# Mutating a minibinder against an Anaerolineales DUF4911 protein

The target was a DUF4911 domain-containing protein from Anaerolineales.

Target sequence: METVEAMTYQIRVQGWLDEARLAQFAAVSIHYVNDETVITAVLPDQSALYGFLNRLRDLGVTLISLQFVEEEITAESAEGAEKKT

Starting binder sequence: PLLLPPPKGPRHINVEVNFRDVDLSNDDKFRLAMIIDYVIPRAVREGATKRQVQRLADMTLGRGDALRLSPEEVFDRVLARLLAQQ

Modelled complex:
Amino acid sequence: METVEAMTYQIRVQGWLDEARLAQFAAVSIHYVNDETVITAVLPDQSALYGFLNRLRDLGVTLISLQFVEEEITAESAEGAEKKT
Amino acid sequence: PLLLPPPKGPRHINVEVNFRDVDLSNDDKFRLAMIIDYVIPRAVREGATKRQVQRLADMTLGRGDALRLSPEEVFDRVLARLLAQQ
């Protein structure tokens, strides 16, 4: 298996969520659009997304939308992701 | 295969699930999102096109009994409905 698939998830929630509340997740960034927070998370699989969604639910944020983006990942990109091990 | 053969070459899947107009509690919206997270990757693995994956996600979102079913059963039912409409 020469190509590693990772998915980018964009989660939109109501309000201005503090990025520090998500510090346990390594590949997460946020930005604000009006009164909503757009969370961009690069996660290796569906189990990781389940954990991320559970965290957001525990924080009590209002879920507005979820976007699943699958992009082809080259071996070079997968090499970068593995450096965290 | 149960679905049309996938297009050749690199795939770019961009599927959106919008909960703004969904009449569910916030907790149930998260639970439904987790079911859709099962549905989308499985549909991709089985050769669904971007439009088909979006349709399956939308069918899951609109399914009133989804929270009472396993993710596998939800997938089987929305797939059967998709295929019946083609």
């Amino acid at each position: 298996m020469e190509t590693v698939e990772a998915m980018t998830y964009q989660i939109r929630v109501q309000g201005w969520l503090d990025e520090a509340r998500l510090a346990q997740f390594a590949a997460v960034s946020i930005h604000y659009v009006n009164d909503e927070t757009v969370i961009t998370a690069v996660l290796p699989d569906q189990s990781a997304l389940y954990g991320f969604l559970n965290r957001l639910r525990d924080l009590g944020v209002t879920l507005i939308s979820l976007q699943f983006v699958e992009e082809e990942i080259t071996a070079e990109s997968a090499e970068g992701a593995e450096k965290k091990t | 295969p149960l679905l049309l053969p996938p297009p050749k070459g690199p795939r770019h899947i961009n599927v959106e699930v919008n909960f703004r107009d969904v009449d569910l509690s916030n907790d149930d919206k998260f639970r439904l999102a987790m079911i859709i997270d099962y549905v989308i990757p499985r549909a991709v693995r089985e050769g669904a096109t971007k439009r088909q994956v979006q349709r399956l996600a939308d069918m899951t979102l609109g399914r009133g009994d989804a929270l009472r079913l396993s993710p596998e059963e939800v997938f089987d039912r929305v797939l059967a409905r998709l295929l019946a409409q083609q």

Every complex described here was a prediction, and each effect on binding was computed from the modelled interface rather than measured.

## F30W

Replacing the binder's F30 with tryptophan left predicted affinity about the same. From the first helix, the phenylalanine had nestled among target residues L53, L56, R57, V61 and L63. The indole kept those neighbours, reached target V13 and formed a hydrogen bond to the backbone of V61. This largely hydrophobic pocket apparently had room for a bigger ring without rewarding it, and the starting design remained the parent sequence.

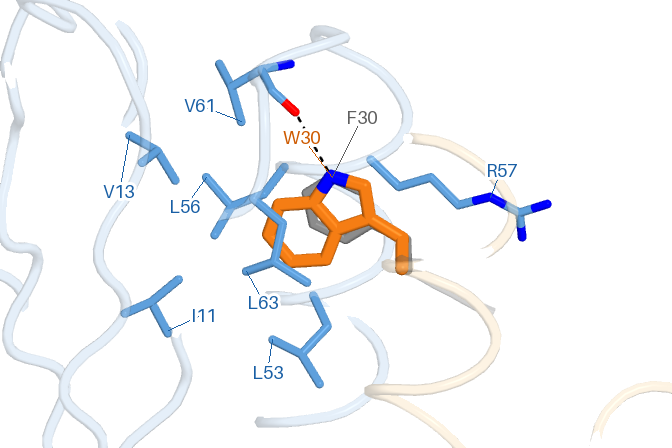
F30W among target residues V13, L53, L56, R57, V61 and L63, with the old side chain in gray, the new one in orange and the target's residues in blue. Each close-up shows one of several predicted models, with close polar atoms joined by dashes; the description keeps to bonds found in a majority of the models.

## N14D

Computed binding held steady with N14D, in the binder's first strand. Asparagine and aspartate both hydrogen-bonded to target Q67, whose amide can partner either a neutral or a charged group. The mutation was not kept.

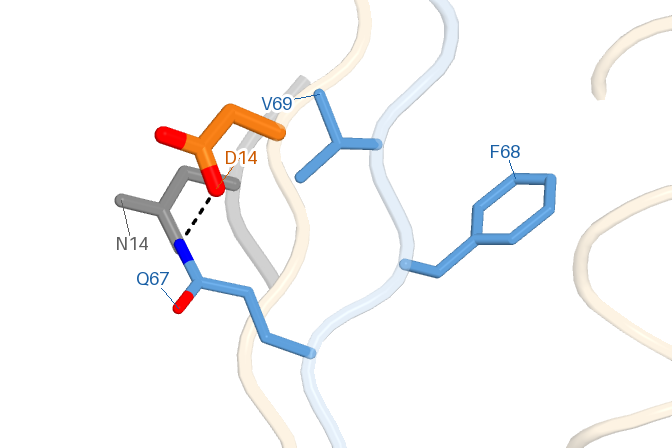
N14D beside target residues Q67, F68 and V69.

## R11Y

The R11Y mutant matched the parent sequence in predicted affinity and was set aside. In the loop before the binder's first strand, arginine had only grazed target E70, E71 and E72, and tyrosine merely brushed E72. Despite the acidic surroundings, the positive charge seemed to contribute little.

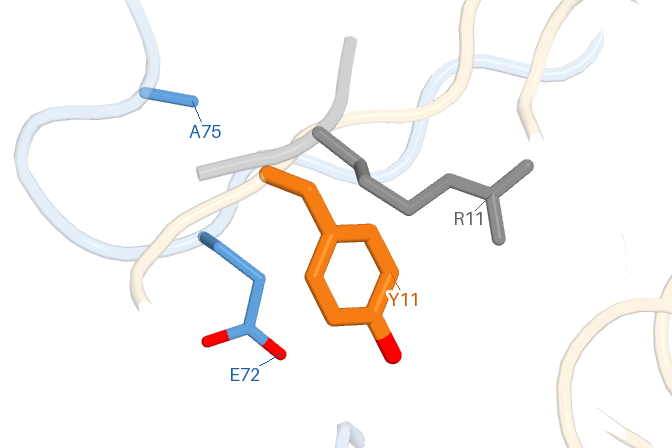
R11Y with target residues E72 and A75.

## P10K

Lysine in place of the binder's P10 made no appreciable difference to computed binding. Neither residue held a lasting contact with the target from this loop position, and proline stayed.

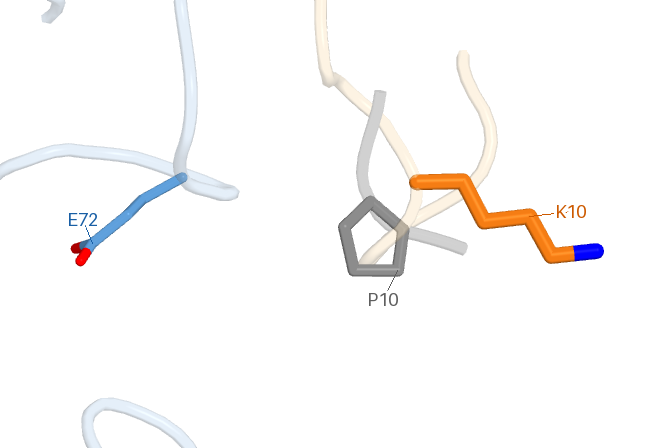
P10K with target residue E72.

## I13M

Predicted affinity was essentially unchanged by I13M, in the binder's first strand. Like isoleucine, methionine lay against target E70 and shared a main-chain hydrogen bond with it. With the same contacts on offer from either side chain, the parent sequence stood.

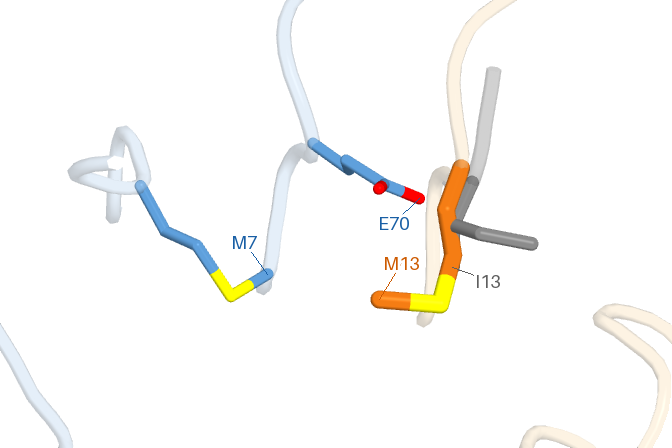
I13M with target residues M7 and E70.

## F19P

Computed binding went down sharply with F19P, in the loop after the binder's first strand. Phenylalanine had rested against target L63 and I64, with its backbone hydrogen-bonded to that of I64. Proline touched target L63 and S65 but lost the hydrogen bond, although the binder's R20 picked up a backbone bond to I64.

Proline has no amide hydrogen to donate, and its ring restricts the main chain. It probably disturbed the end of the backbone pairing between the two proteins, and the mutant was discarded.

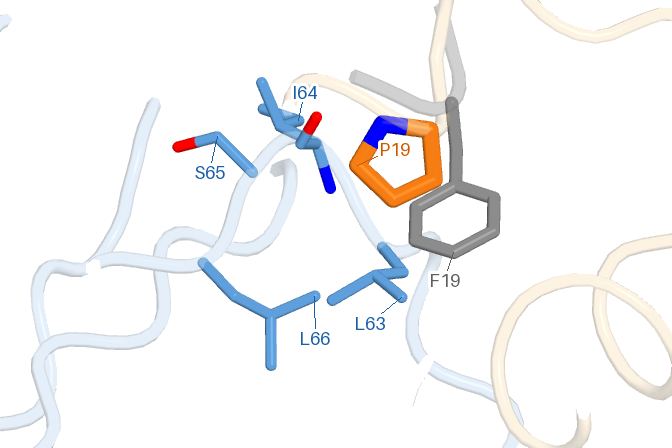
F19P alongside target residues L63, I64, S65 and L66.

## N14H

Histidine at the binder's strand position 14 neither raised nor lowered predicted affinity appreciably. It preserved asparagine's hydrogen bond to target Q67 and laid its ring against Q67 and V69. That extra surface brought no evident benefit, so N14 was retained.

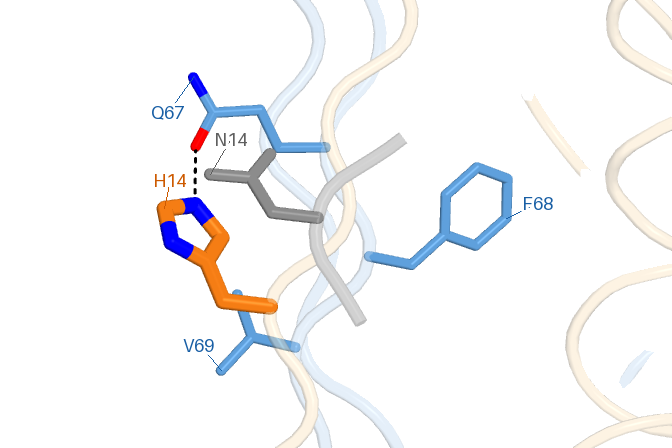
N14H beside target residues Q67, F68 and V69.

## N26S

With N26S, in the binder's first helix, computed binding stayed level. Asparagine had hydrogen-bonded to the backbone of target V61 and L63 and leaned on T62, whereas the shorter serine kept only the bond to V61. The lost contacts appeared dispensable, but the mutation was not carried forward.

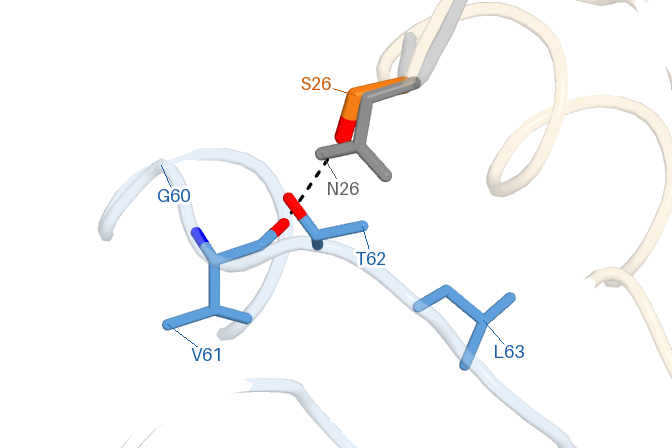
N26S next to target residues G60, V61, T62 and L63.

## I13R

The strand mutation I13R had little effect on predicted affinity and was not adopted. Arginine only skimmed target E70, giving up isoleucine's close contact and backbone hydrogen bond, and the bond from binder N14 to target Q67 also disappeared. The contacts did not explain why these losses came so cheaply, though this end of the strand may have borne little of the load.

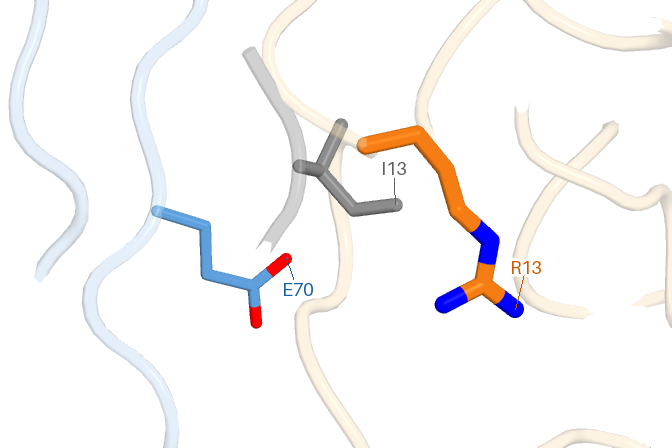
I13R with target residue E70.

## F19L

Leucine at the binder's loop position 19 gave about the same computed binding as phenylalanine, which stayed in the parent sequence. It kept the contact with target L63 and the backbone hydrogen bond to I64, while binder V17 settled against target L66 and F68. Binder R20 gained a backbone bond to I64, as it had with proline. The aromatic ring thus looked optional, suggesting that proline's cost arose mainly in the backbone.

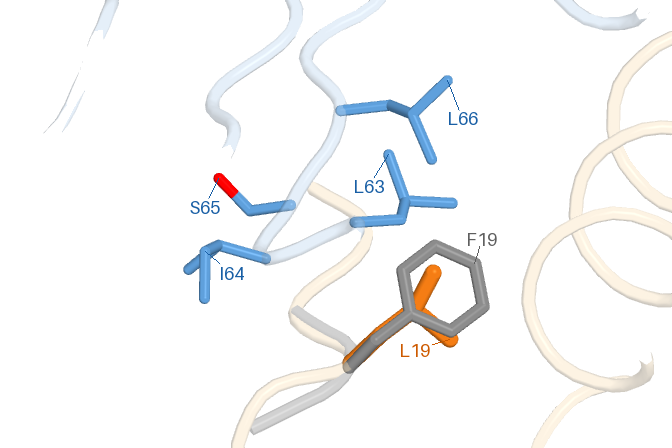
F19L alongside target residues L63, I64, S65 and L66.

## D37G

Predicted affinity increased with D37G, in the binder's first helix. The aspartate had been pressed against target Q46, L49, Y50 and F68, a mostly hydrophobic patch where none of those partners could balance its charge. Glycine made just a backbone hydrogen bond to Q46. Elsewhere, binder P41 moved from target Q46 to F68, and binder E16 and F19 gained contacts with target Q67 and S65, respectively.

Stripping water from a carboxylate is costly, so removing this one plausibly relieved a penalty, and the lost bulk may have let the helix seat better. This mutant alone could not separate charge from size. D37G became part of the parent sequence.

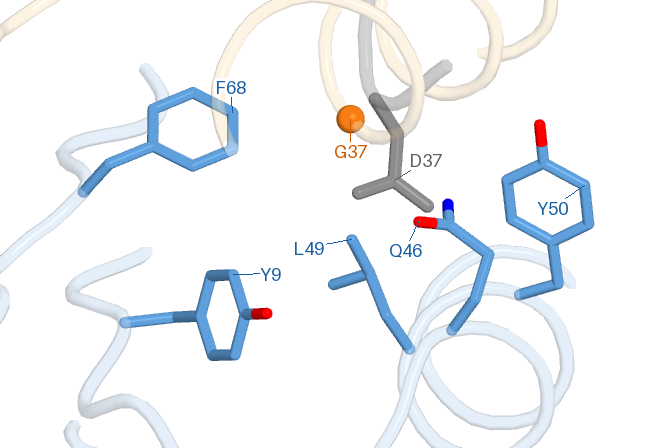
D37G facing target residues Y9, Q46, L49, Y50 and F68.

## P41G

On the D37G background, P41G made computed binding go up. Proline, a turn further along the same binder helix, had sat against target M7 and F68. Glycine hardly reached M7, but binder V44 now met target F68, while binder R45 lost its contact with target E5.

Proline interrupts a helix's hydrogen bonding, so its removal may have eased strain, or simply cleared room for V44 to approach the aromatic ring. Glycine is itself a poor helix former, which made a better fit an attractive explanation. The parent sequence now carried both glycines.

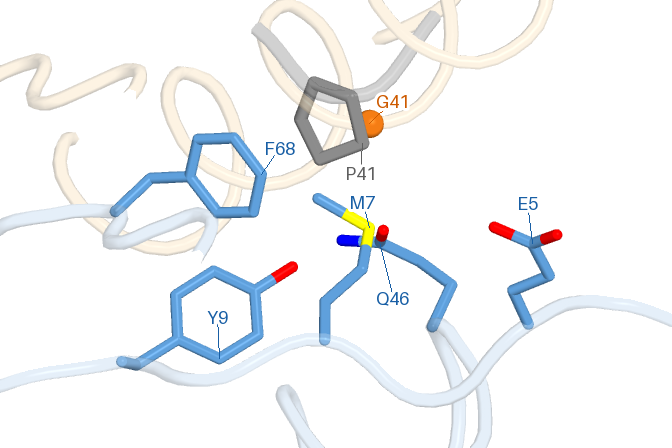
P41G with target residues E5, M7, Y9, Q46 and F68.

## R63M

Against the new parent sequence, R63M left predicted affinity where it was. This binder loop position made no persistent contact with the target as either arginine or methionine, and the mutation was dropped.

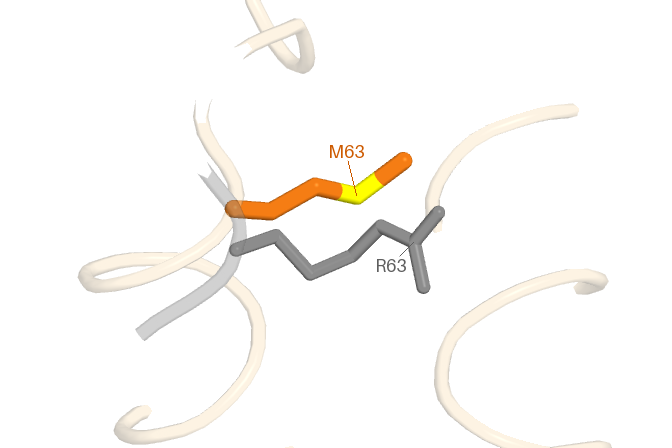
R63M in the binder, with no target residue near enough to be drawn.

## E16T

Computed binding hardly moved with E16T, in the binder's first strand. Glutamate had lain along target Q67, whereas threonine made only glancing contact with L66 and Q67. The longer side chain's contact seemed to be worth little, and E16 remained.

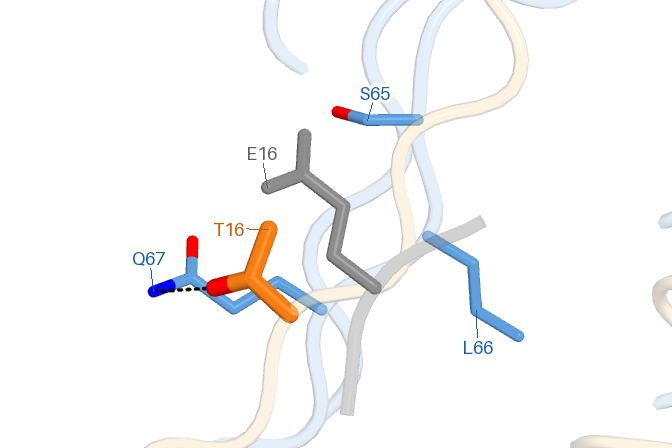
E16T opposite target residues S65, L66 and Q67.

## R20K

Exchanging the binder's loop residue R20 for lysine produced a similar predicted affinity. Lysine preserved the salt bridge to target E36 and the contact with I64, and no longer placed a positive charge close to target R12. Any relief of repulsion was apparently too small to matter, and arginine was kept.

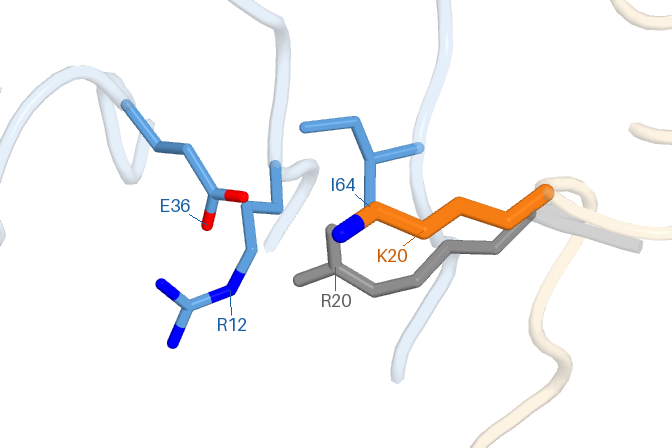
R20K with target residues R12, E36 and I64.

## A48G

The A48G mutant showed no real change in computed binding and was not retained. Neither alanine nor glycine engaged the target consistently from this binder loop.

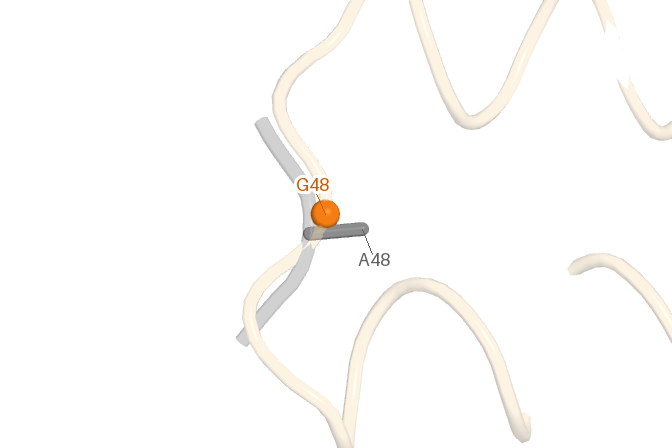
A48G in the binder, with no target residue close enough to show.

## The final design: D37G and P41G

The best design combined D37G and P41G. Its predicted affinity was higher than that of the starting binder, and its interface was modelled with confidence.

Final binder sequence: PLLLPPPKGPRHINVEVNFRDVDLSNDDKFRLAMIIGYVIGRAVREGATKRQVQRLADMTLGRGDALRLSPEEVFDRVLARLLAQQ

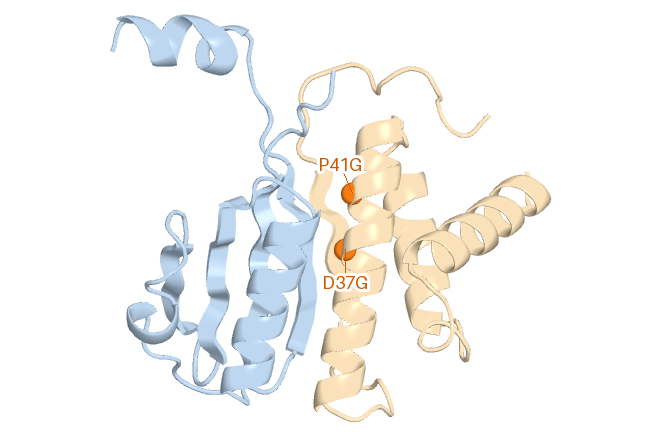
The whole final complex, with the target in pale blue, the binder in pale orange and the D37G and P41G sites as orange spheres.

## What the predictions favored

The modelled interface rested on a paired strand and a helix. Binder residues 13, 15, 17 and 19 made backbone hydrogen bonds with target E70, F68, L66 and I64, respectively. Side chains at binder positions 13, 14 and 16 tolerated the changes tried. Position 19 was suited by a hydrophobic residue with a free backbone amide, either phenylalanine or leucine, and position 20 by arginine or lysine opposite target E36.

On the binder's helix, either large aromatic tried at position 30 filled the pocket around target L53, L56 and L63. Binder M34 covered target Y50 and L53, and binder I40 and V44 met F68, although these positions were never mutated. The gains came at 37 and 41, where the predictions favored glycine, the only replacement tested, facing the patch around target F68. Changing loops that scarcely met the target offered nothing. The features to avoid were an aspartate against that hydrophobic patch at 37, and proline either within the helix at 41 or at the backbone-pairing position 19.